# Side-chain replacements in a minibinder against a TY-Chap domain protein

The binder covered a surface of β-strands and adjoining loops, mixing aromatic, polar and acidic side chains, on a TY-Chap central domain-containing protein from Chloroflexota. The binder itself was a helical protein of 70 residues. All structures and outcomes described here were computed, and none was tested experimentally.

Target sequence: MVFKRPAKKQNEADLQSYASTVAQILLGIGIDPQQAAMPVQQGYGWNFKRGSALVEIYIAVHEGVGYLQVLSPLIELPQANLLPLYRRLLEINLQITAAALGIHNDVVYVFHERPLEGMDAKEAGDIINMIGGYADDLDDKLVQEFGGRLYGRI

Starting binder: RLEFISGQDQNLLNKIEAIENDDEKEEALEHLIERLERARRRRGPDNPDEAAEEVLREAKEALAEVRRRQ

Each variant was built on the current lead, initially the starting binder, and compared with it.

## R1K/R35F/R42K

Binder R1 had no stable partner. In helix 2, R35 formed a salt bridge with target E76 and a hydrogen bond to the target N105 backbone, while R42 paired with target D106. The current lead was predicted to remain by far the better binder. The variant could not be placed reliably, so the loss of R35's polar contacts was only a possible cause.

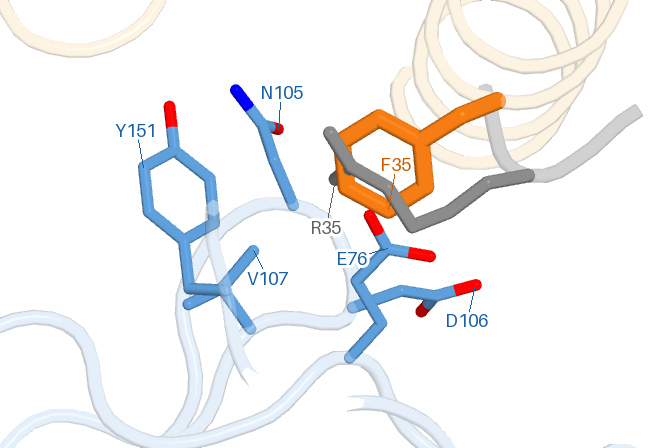
R35F beside target E76, N105 and D106, with the old side chain gray, the new one orange and target residues blue. These views use one predicted model apiece and draw its polar contacts as dashes; a bond that most other predictions lack is treated as absent in the text.

## R1L

Leucine replaced the binder's unengaged N-terminal arginine. The modelled complex seemed just as tightly bound, and the lead was kept. L1 lay against target Q69 and F111 and made a backbone hydrogen bond to target E113, without evident benefit.

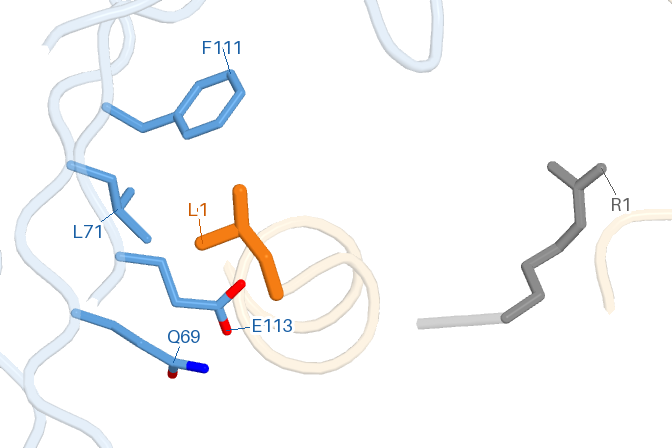
R1L near target Q69, F111 and E113, with the old binder laid onto the new pose.

## D9F/A39K

In helix 1, D9 hydrogen-bonded to target Y151; in helix 2, A39 rested on target N105 and D106. In the prediction, replacing both appeared to compromise binding severely. No dependable binding mode emerged, perhaps because a hydrogen bond was removed or lysine crowded the target loop.

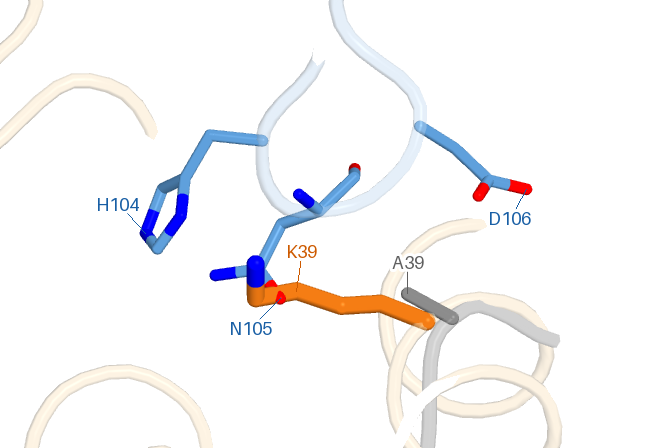
A39K near target H104, N105 and D106, with the variant laid onto the earlier design's pose.

## E34K

E34, in helix 2, only grazed target Q79. According to the model, reversing its charge left binding unaffected, and the lead stood. K34 found no lasting partner, suggesting a peripheral position.

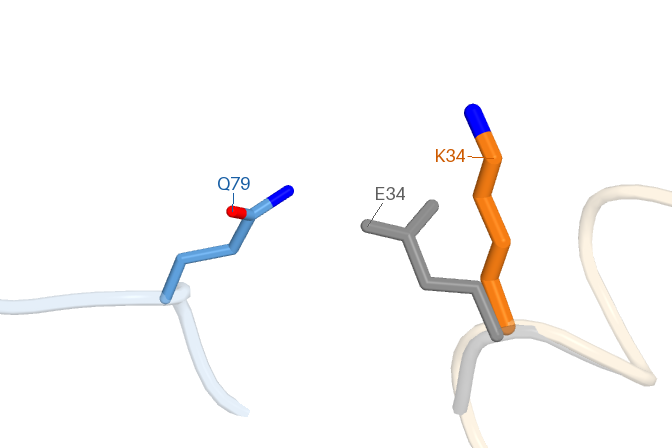
E34K beside target Q79.

## F4A

F4, early in helix 1, lay against target H104 and F111. With alanine there, the variant was predicted to outperform the current lead, and succeeded it. A4 touched target Y58 instead. The smaller side chain may have let the helix settle better on the strands.

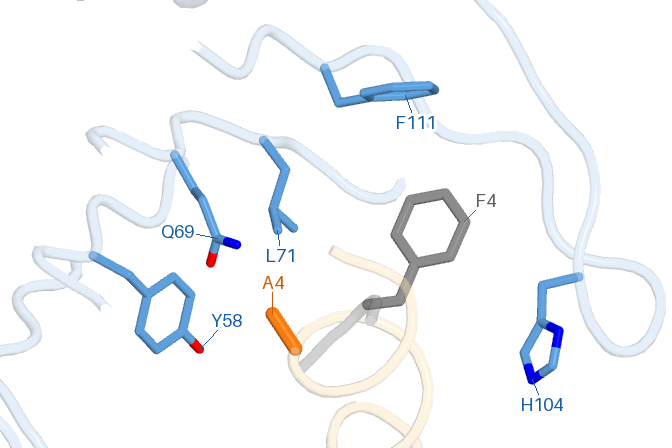
F4A among target Y58, H104 and F111.

## G7Q/Q8T

In helix 1, G7 had no regular partner, while Q8 hydrogen-bonded to target E56 and touched target Y109. With both replaced, the modelled complex seemed more tightly bound, and the pair was carried forward. Q7 reached target Y58, and T8 kept the hydrogen bond while adding packing against target E56, P73 and Y151. Binder N11 gained hydrogen bonds to target E56 and Y58. A closer fit probably helped, although neither replacement was tested alone.

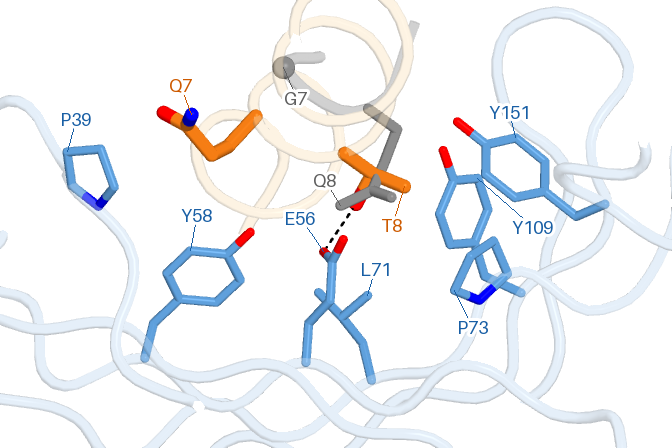
G7Q/Q8T against target E56, Y58, P73, Y109 and Y151.

## R1I/N11F/H31T

By now binder R1 touched target F111 and formed a salt bridge with target E113. N11 bridged target E56 and Y58, and H31, in helix 2, hydrogen-bonded to target E76 and R149. The replacements appeared to compromise predicted binding. I1 still lay on the strands, but F11 turned to target M38 and T31 scarcely reached the histidine's partners. The lost hydrogen bonds plausibly outweighed the new packing.

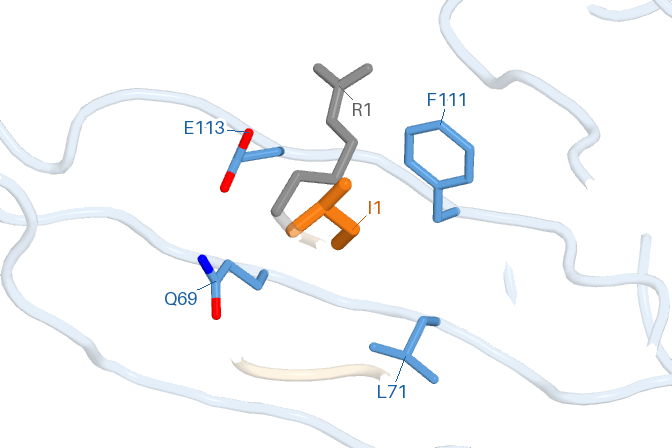
R1I near target Q69, F111 and E113.

## R1P/T8H

Binder R1 engaged target F111 and E113, and T8 sat among target E56, P73, Y109 and Y151. According to the model, these replacements decreased binding. P1 retained only target F111. H8 hydrogen-bonded to target E56 and Y151, but binder N11 and D9 lost their respective bonds to those residues, suggesting that the larger ring displaced its neighbours.

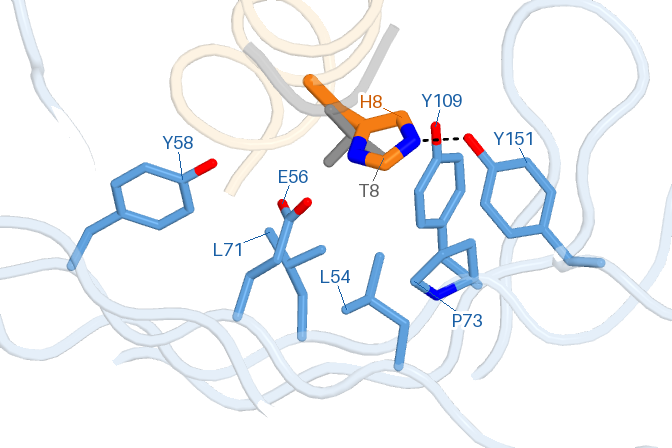
T8H among target E56, P73, Y109 and Y151.

## A39N/A52Q

Binder A39 rested on target N105 and D106, while A52, in helix 3, only brushed the former. The current lead was predicted to remain the better binder. Both new amides hydrogen-bonded to target N105, but binder L36 lost contact with it and binder D49 lost its bond to target H104, possibly through crowding.

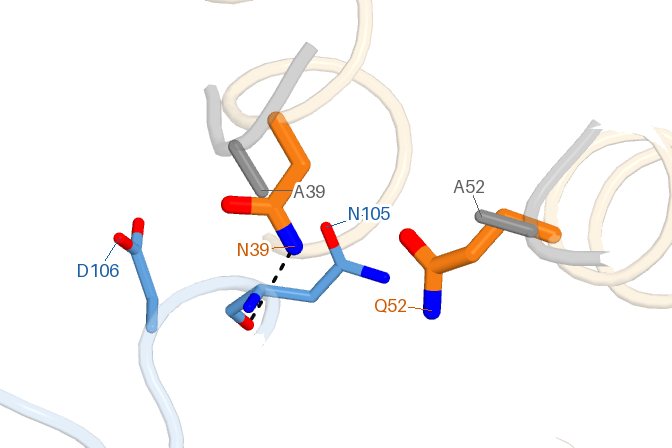
A39N/A52Q beside target N105 and D106.

## A4V/H31S

Binder A4 touched target Y58, and H31 bonded to target E76 and R149. With these replacements, the modelled complex seemed equally tight, and the lead was retained. V4 additionally reached target Q69 and L71, while S31 kept only the bond to target R149. The changes may each have been tolerated, or may have cancelled.

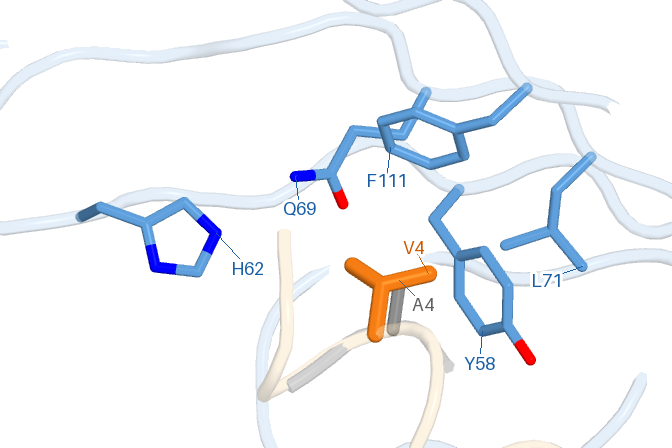
A4V among target Y58, Q69 and L71.

## A4P/R35Y/A52H

Binder A4 lay on target Y58, R35 paired with target E76, and A52 skimmed target N105. Replacing them appeared to compromise predicted binding greatly. P4 and H52 added packing, and Y35 preserved the bond to the target N105 backbone but not the salt bridge. The missing charge was a likely contributor, alongside contacts lost by binder L36 and D49.

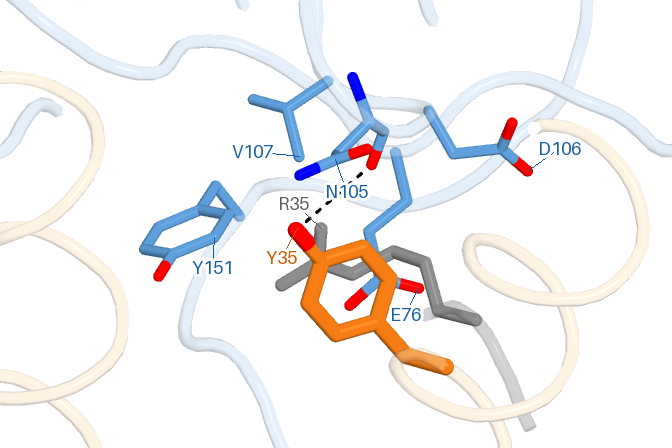
R35Y near target E76, N105, D106 and Y151.

## R1P/E3D/P48V

Binder R1 contacted target F111 and E113, E3 in helix 1 grazed target H62, and loop residue P48 had no stable partner. According to the model, the replacements increased binding, and the variant became the lead. P1 lay on target F111 and E113, D3 hydrogen-bonded to target Q69 despite the like charge of nearby target E113, and V48 remained unengaged. Binder A4 also reached target Q69. A better seated helix end may explain the gain, which could not be assigned to one replacement.

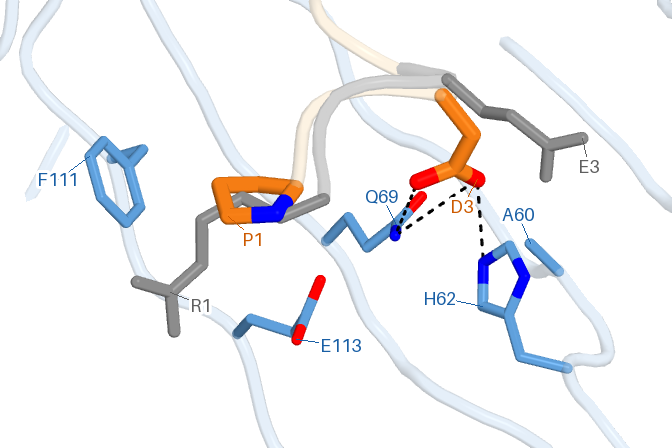
R1P/E3D near target H62, Q69, F111 and E113.

## R42K

Binder R42 formed a salt bridge with target D106. The lysine variant was predicted to match the current lead and was not adopted. K42 preserved the bridge, suggesting that either cation served and that this replacement alone did not explain the R1K/R35F/R42K result.

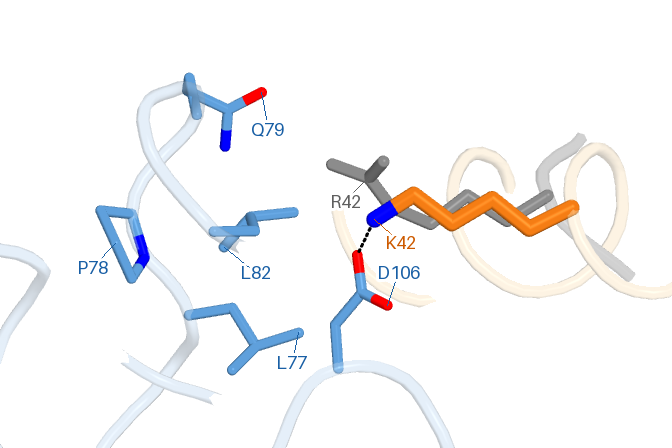
R42K beside target Q79 and D106.

## L12F/R35L/R38K

L12, in helix 1, rested on target Y151, while binder R35 and R38 paired with target E76 and D106, respectively. With all replaced, the modelled complex seemed much more loosely bound. F12 extended to target G152 and I154, and K38 bonded to the target L77 backbone, but both salt bridges vanished. Hydrophobic contact apparently could not compensate.

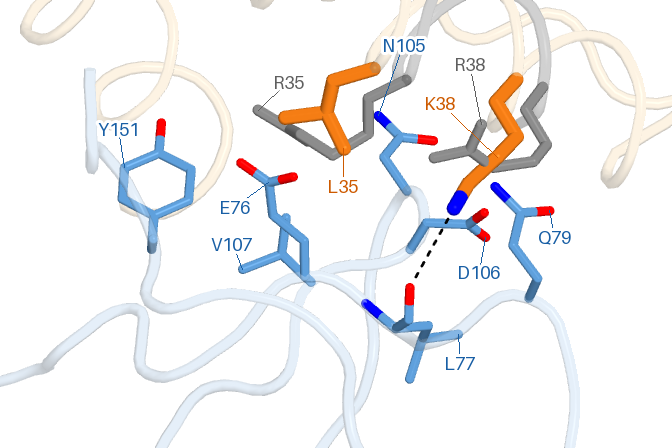
R35L/R38K near target E76, L77 and D106.

## T8H/D9E/R43Y

Binder T8, D9 and R43 hydrogen-bonded to target E56, Y151 and N105, respectively. The replacements appeared to weaken predicted binding. H8 and Y43 made hydrogen bonds of their own, but E9 hardly reached the target, and binder N11 lost its bonds to target E56 and Y58. Both histidine-8 variants thus disturbed N11, consistent with limited room.

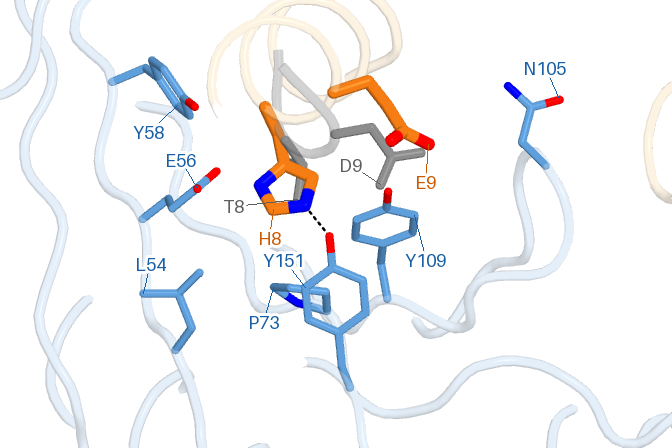
T8H/D9E among target E56, N105, Y109 and Y151.

## P1I

Binder P1 lay on target F111 and E113. According to the model, isoleucine left binding unchanged, so proline stayed. I1 added contact with target Q69 and a backbone hydrogen bond to target E113, much as leucine had, suggesting a permissive position.

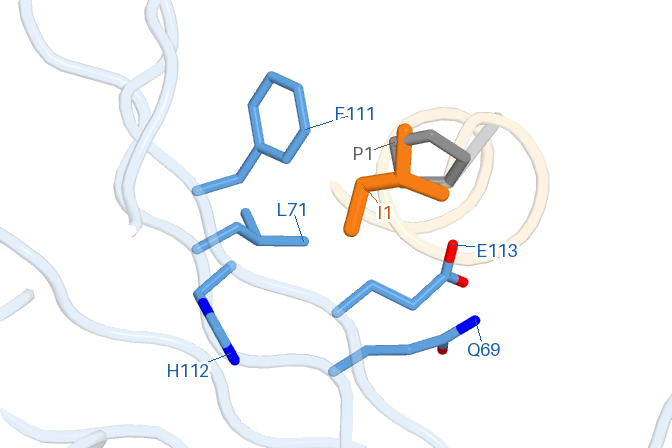
P1I near target Q69, F111 and E113.

## N11Y/H31Y

Binder N11 bonded to target E56 and Y58, and H31 to target E76 and R149. The current lead was predicted to bind better than the double tyrosine variant. Y11 shifted to target M38, N47 and L54, while Y31 touched the histidine's partners without hydrogen bonding. The large rings probably could not reproduce the original polar geometry.

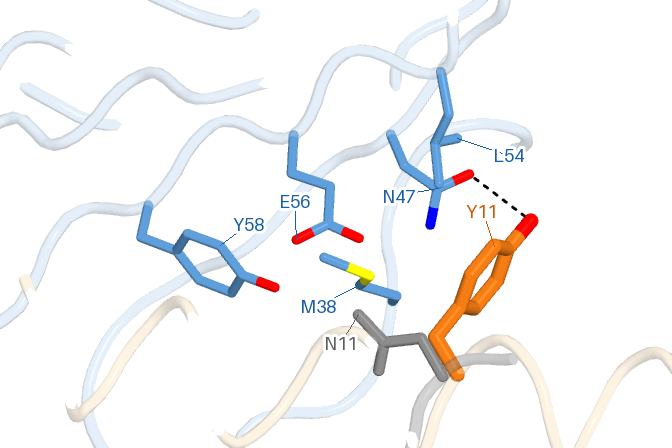
N11Y among target M38, N47, L54, E56 and Y58.

## R35E/R38E

Binder R35 and R38 formed salt bridges with target E76 and D106. With both charges reversed, the modelled complex seemed far more loosely bound. E35 sat against target E76, and E38 made only marginal contact. Attraction had probably given way to repulsion.

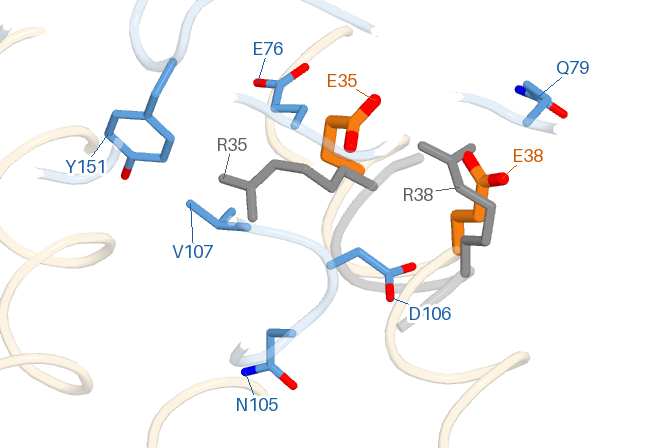
R35E/R38E facing target E76, Q79 and D106.

## The resulting design and the target's preferences

The best design carried R1P/E3D/F4A/G7Q/Q8T/P48V. It was predicted to bind far better than the starting binder, through a confidently modelled interface.

Final binder: PLDAISQTDQNLLNKIEAIENDDEKEEALEHLIERLERARRRRGPDNVDEAAEEVLREAKEALAEVRRRQ

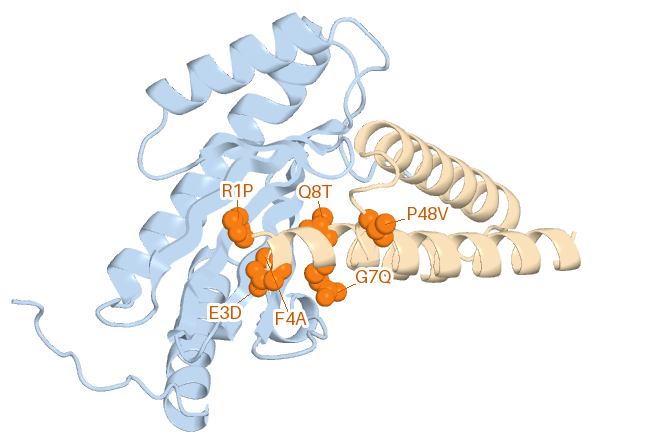
The whole final complex, with the target pale blue, the binder pale orange and side chains that differ from the start as orange spheres.

Along binder helix 2, the predictions favored positive charge facing target E76 and D106: arginine at 35 and 38, and arginine or lysine at 42. Every variant lacking R35 fared far worse, although each also carried other replacements. Against the target's strands, they favored compact side chains on helix 1, with alanine or perhaps valine at 4, threonine at 8 together with glutamine at 7, and hydrogen bonds from D3, D9 and N11. Binder positions 1 and 34 were tolerant.

The predictions argued against acidic residues facing the acidic patch and against phenylalanine at binder position 4. Less certainly, because the replacements came in combination, they disfavored histidine at 8, aromatic rings at 11, and larger side chains at 39 and 52 beside target N105.